Client: An arginine on one of the target's helices catches my eye, with binder aspartates and a tyrosine gathered around it. The protein is the DUF732 domain-containing protein from Nocardia terpenica, possibly just one domain of it.

Target sequence: MTLTVTGDDLITKVRETAAAAPAFVYKHSECVNVERDSTGTLAGSCLIGKAVVALGIDPQAIFDRHNGDDAVTLMVTLGICHTRSEAAWLDRAQYEQDNGLGWGLAVKSADLFCPEIAGLSDAEQHALQAELVAARPR

Starting 64-residue minibinder: VKYSKQELEDIAAMEKAKDDPEAMLKVLAGIWRRSIEGRKFARKLAHKHGVDMYDLMKYLQKNN

Consultant: That is the target's Arg84, in a site made of helices and loops. All structures and binding outcomes here are computed, not measured in experiments.

Client: M53L: keep or toss, going by predicted binding?

Consultant: Toss; predicted binding worsens sharply. The binder's Met53, in helix 4, rests against the target's Val72 and Asp91, and with leucine no reliable complex emerges. Both are hydrophobic, so methionine's slender, flexible shape may be what counts.

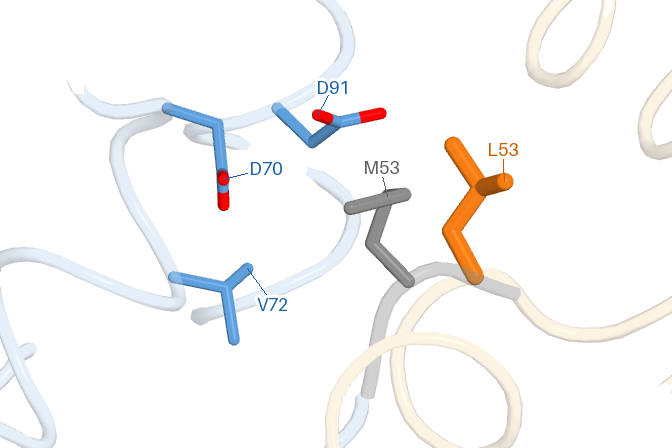
M53L near the target's Asp70, Val72 and Asp91, with the old side chain gray, the new one orange and target residues blue. Throughout, dashed lines are the polar contacts of just the one model drawn; the text goes by what most predictions agree on, which may be fewer bonds.

Client: Is the R39N variant predicted to be a stronger or weaker binder than the running best?

Consultant: Much weaker in the model. The binder's Arg39, in helix 3, forms a salt bridge with Asp69 in a target loop. Asparagine probably lacks both the charge and the reach, and the binder's placement becomes uncertain.

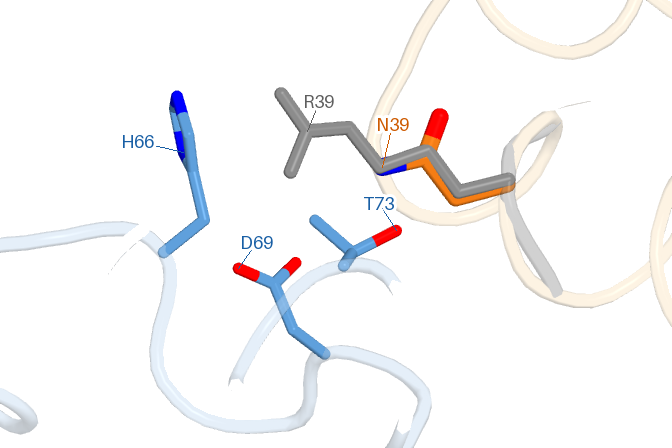
R39N laid onto the earlier design's pose, beside the target's His66, Asp69 and Thr73.

Client: Claim: the W32F variant and the running best are predicted to bind about equally. True or false?

Consultant: False; the variant is predicted to bind better, so it becomes the running best. Both rings, in binder helix 2, touch the target's Thr73. The smaller one may let the binder settle differently, since its Arg39 gains a hydrogen bond to the target's Arg65 backbone.

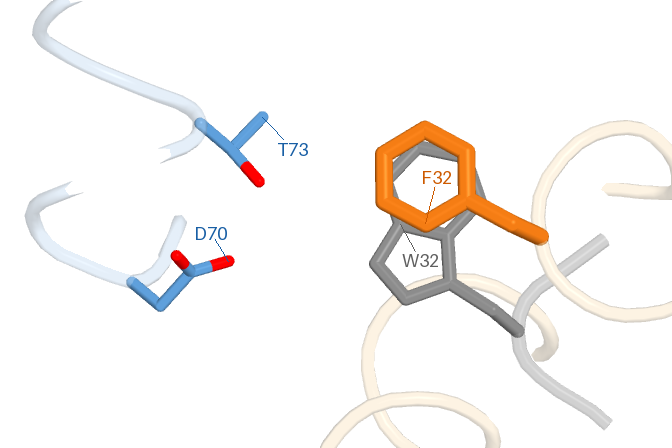
W32F with the target's Asp70 and Thr73.

Client: Claim: the Y54P variant is a better predicted binder than the running best. Agree or disagree?

Consultant: Disagree; it is predicted to bind far worse. The binder's Tyr54, in helix 4, lies across the target's His82, Thr83, Arg84 and Ala87. Proline removes that broad ring and may disturb the helix, leaving no convincing binding mode.

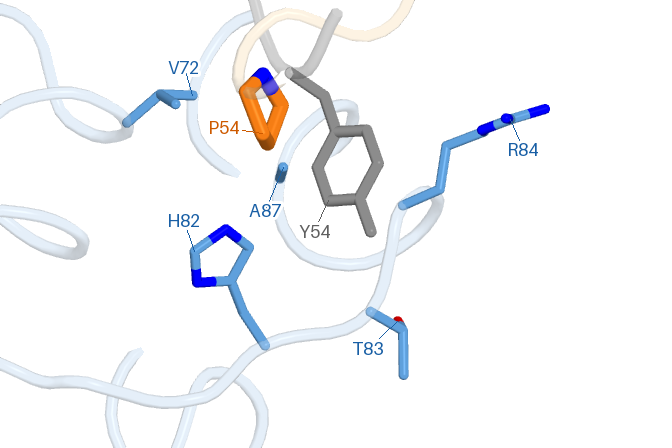
Y54P with the target's His82, Thr83, Arg84 and Ala87.

Client: How is the R39Q variant expected to fare against the running best?

Consultant: Far worse. The binder's Arg39 holds the target's Asp69 and Arg65 backbone, while the glutamine variant finds no dependable position. With both neutral amides faring badly, a long, positive side chain seems needed.

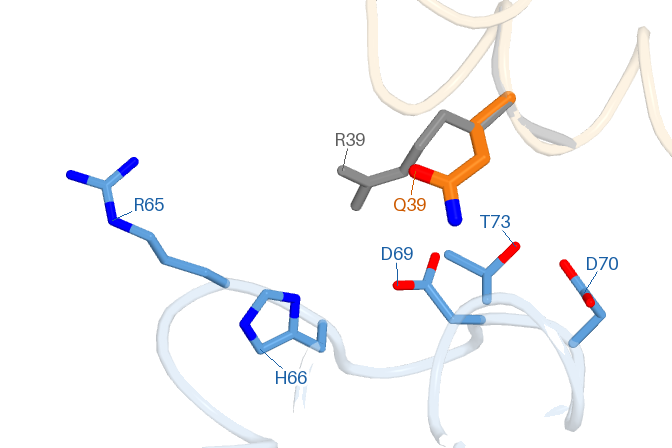
R39Q laid onto the earlier design's pose, near the target's Arg65, His66 and Asp69.

Client: M53K: keep or toss, on predicted binding?

Consultant: Toss; modelled binding drops steeply. The binder's Met53 leans on the target's Val72, and lysine yields no trustworthy complex. It is similarly flexible, but its charged tip likely suits that nonpolar neighbour poorly.

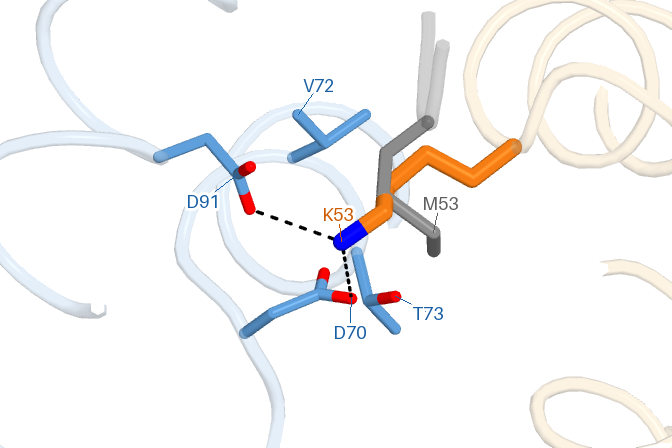
M53K with the target's Asp70, Val72, Thr73 and Asp91.

Client: Is the Y54K variant a stronger or weaker predicted binder than the running best?

Consultant: Far weaker, as modelled. Without the tyrosine covering the target's His82, Thr83, Arg84 and Ala87, the docking is unresolved. Lysine suits helices, so losing the ring is a plausible cause shared with proline, and its charge may also repel Arg84.

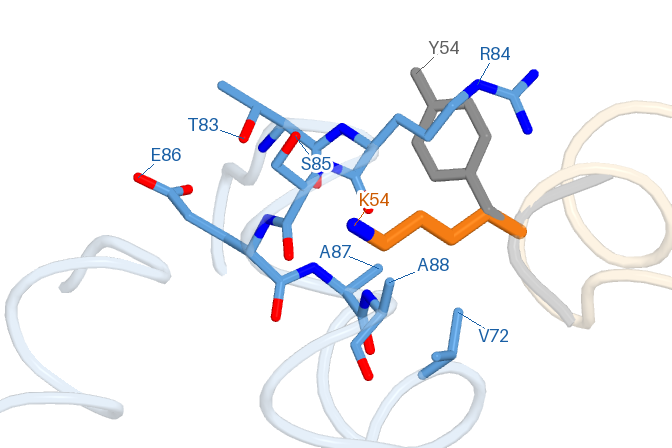
Y54K laid onto the earlier design's pose, near the target's Thr83, Arg84 and Ala87.

Client: Claim: the K40R variant and the running best bind about equally in the model. True or false?

Consultant: False; predicted binding improves, and K40R is carried forward. In binder helix 3, arginine keeps lysine's salt bridge to the target's Glu30, adds packing against it and hydrogen-bonds to the neighbouring Cys31 backbone. That extra hold on the loop may explain the gain. Elsewhere, the binder's Ile36 picks up the target's His66, while Arg39 loses its backbone bond.

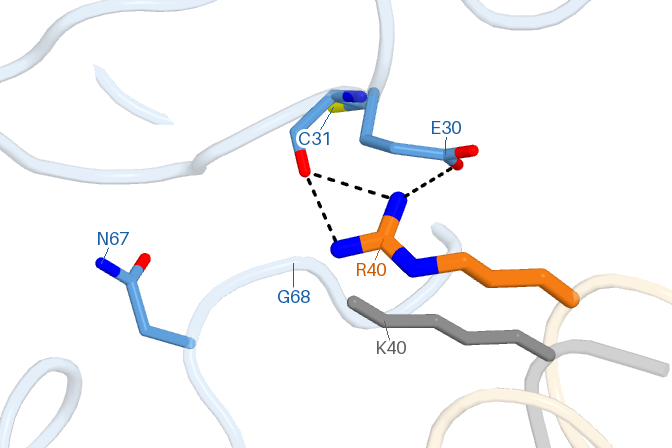
K40R with the target's Glu30, Cys31, Asn67 and Gly68.

Client: Claim: the H47F variant is predicted to bind better than the running best. Agree or disagree?

Consultant: Disagree; the prediction is far worse. The binder's His47, in helix 3, hydrogen-bonds to the target's Asp91 and sits against Tyr95. Phenylalanine offers a ring but no donor for that carboxylate, which may be why no credible complex appears.

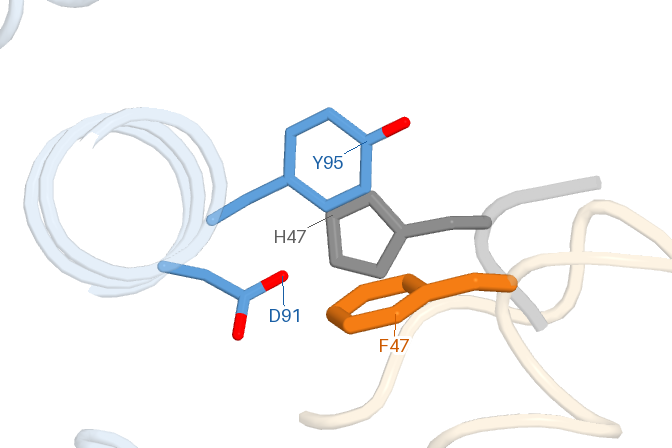
H47F with the target's Asp91 and Tyr95.

Client: Briefly, how does the I36P variant fare against the running best in the predictions?

Consultant: About equally in predicted binding, so isoleucine stays. The binder's Ile36, in helix 3, touches the target's His66, whereas proline has no lasting partner. The binder's Arg40 also loses its bond to the target's Cys31. Neither contact appears essential.

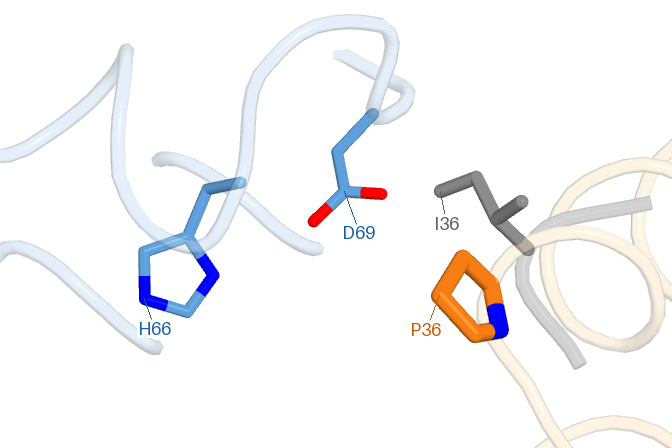
I36P with the target's His66 and Asp69.

Client: M57H: keep or toss, by computed binding?

Consultant: Keep; predicted binding improves. In binder helix 4, histidine preserves methionine's packing against the target's Val72, Thr73 and Val76 and adds a hydrogen bond to Thr73. A polar ring seems suited to a nonpolar patch bearing a hydroxyl. Meanwhile the binder's Arg39 regains its backbone bond, while Ile36 and Arg40 let go of the target's His66 and Cys31, respectively.

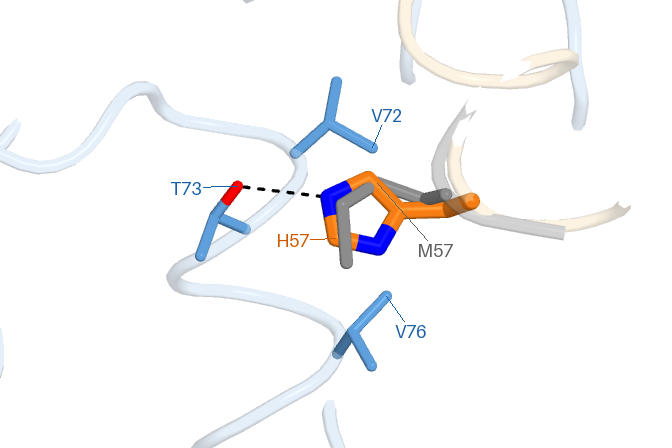
M57H with the target's Val72, Thr73 and Val76.

Client: With His57 in the binder, is the M53K variant predicted to be stronger or weaker than the running best?

Consultant: Again far weaker in the model. Methionine's contact with the target's Val72 gives way to an unsettled complex, so the nearby histidine doesn't make lysine tolerable.

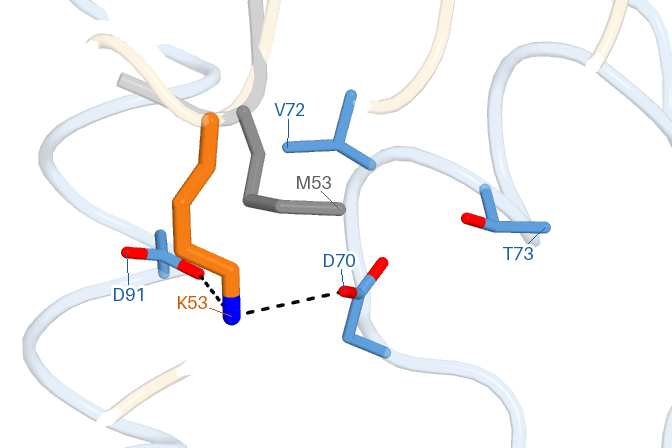
M53K in the His57 design, with the target's Asp70, Val72, Thr73 and Asp91.

Client: Claim: the H57T variant and the running best have about equal predicted binding. True or false?

Consultant: False; the variant is predicted to bind worse and is dropped. Threonine still touches the target's Val72 and Val76 but loses Thr73 entirely, probably because it is too short. The binder's Arg40 and Tyr54 also lose the target's Asn67 and Thr83, respectively. New packing by the binder's Met53 and Gln61 doesn't compensate.

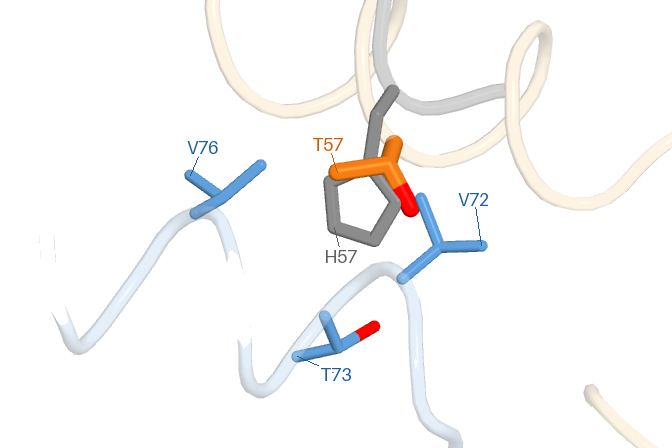
H57T with the target's Val72, Thr73 and Val76.

Client: Claim: the R43N variant is a better modelled binder than the running best. Agree or disagree?

Consultant: Agree, it is predicted to bind better and takes over. Arg43, in binder helix 3, touches the target's Asp70 and Gln94, bonds to the Asp91 backbone and forms salt bridges with Asp91 and Asp98. Asparagine retains only packing on Asp70 and a hydrogen bond to Asp91, while the binder's His47 gains packing on Asp91. The contacts don't readily explain the gain, though a compact side chain may fit more comfortably.

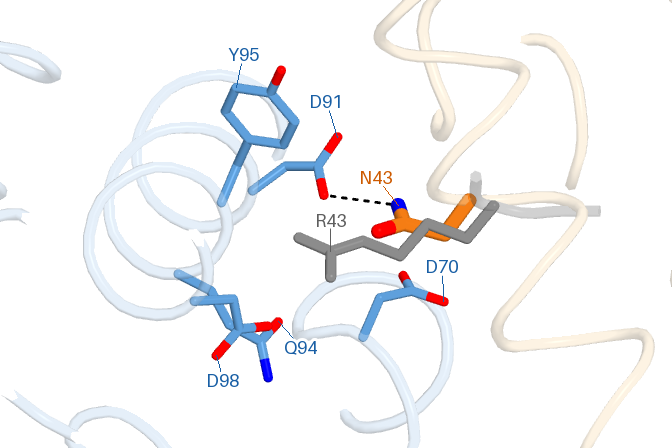
R43N with the target's Asp70, Asp91, Gln94 and Asp98.

Client: How is the D52L+K58Q variant expected to fare compared with the running best?

Consultant: Better, by the prediction, and both substitutions stay. In the binder loop before helix 4, Leu52 trades aspartate's salt bridge with the target's Arg84 for packing against Arg84 and Phe113. Arginine's stem and a phenyl ring plausibly welcome leucine. Binder position 58, in helix 4, has no persistent target contact either way. The binder's Arg40 and Met53 also gain packing on the target's Glu30 and Asp70, respectively. Because the substitutions arrive together, neither can be credited alone.

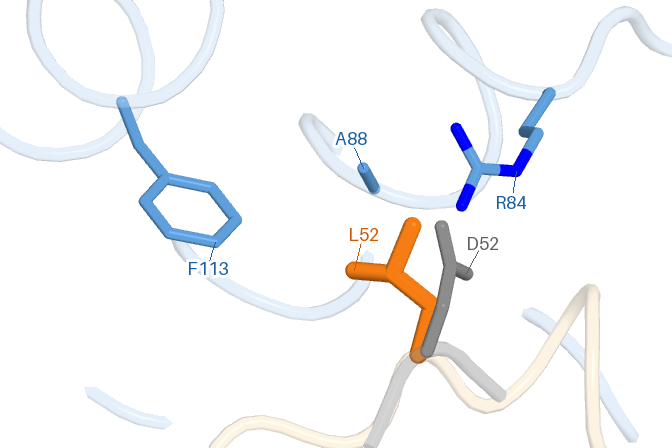
D52L with the target's Arg84, Ala88 and Phe113.

Client: N43Q: keep or toss, for predicted binding?

Consultant: Toss; predicted binding worsens. Glutamine keeps asparagine's contacts with the target's Asp70 and Asp91, but the binder's Arg39 loses its bond to the target's Arg65, and Arg40 its packing on Glu30. The extra length may nudge helix 3, consistent with asparagine also beating arginine here.

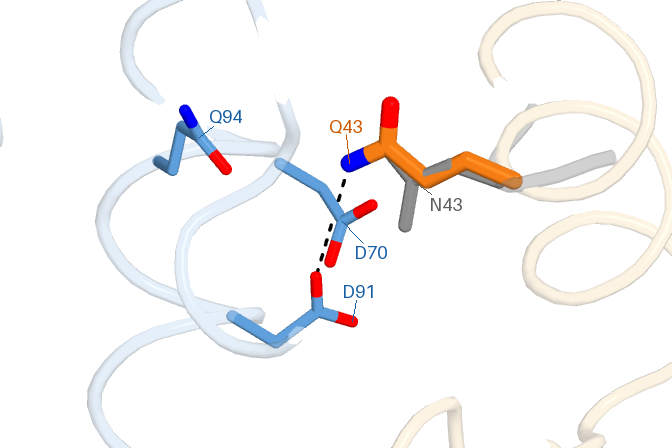
N43Q with the target's Asp70, Asp91 and Gln94.

Client: Is the R40Q variant a stronger or weaker predicted binder than the running best?

Consultant: Neither, it is modelled about on par, and arginine stays. Here the binder's Arg40 packs and forms a salt bridge with the target's Glu30 and bonds to the Asn67 backbone. Glutamine bonds only to the neighbouring Gly68 backbone. Charge seems dispensable, and reaching a loop backbone, which lysine does not, may matter more.

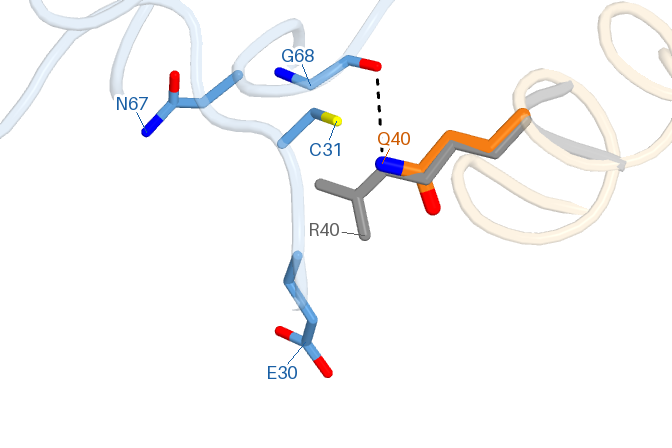
R40Q with the target's Glu30, Asn67 and Gly68.

Client: Which design is best overall?

Consultant: The one carrying W32F+K40R+R43N+D52L+M57H+K58Q. It is predicted to bind far better than the start, with a confidently modelled interface.

Final sequence: VKYSKQELEDIAAMEKAKDDPEAMLKVLAGIFRRSIEGRRFANKLAHKHGVLMYDLHQYLQKNN

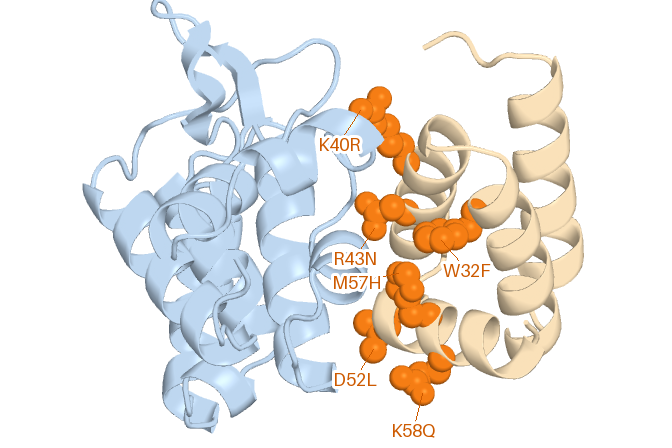
The final complex, with the target pale blue, the binder pale orange and side chains that differ from the start as orange spheres.

Client: What does this target want from a binder?

Consultant: The predictions favor keeping four binder residues: Arg39 for the target's Asp69, His47 for Asp91 and Tyr95, Met53 for Val72, and Tyr54 for the surface around Arg84. Beside the target's Thr73, they favor phenylalanine over tryptophan at binder position 32, and a ring that can hydrogen-bond at 57. They prefer a short amide at 43, facing the target's Asp91, and accept arginine or glutamine at 40. Leucine at 52 is supported only together with Gln58. The binder's Asp55 keeps its salt bridge to the target's Arg84 but is untested, and position 36 appears tolerant.

They argue against neutral amides at binder position 39, longer side chains at 43, a ring without a donor at 47, leucine or lysine at 53, removing the ring at 54, and short threonine at 57.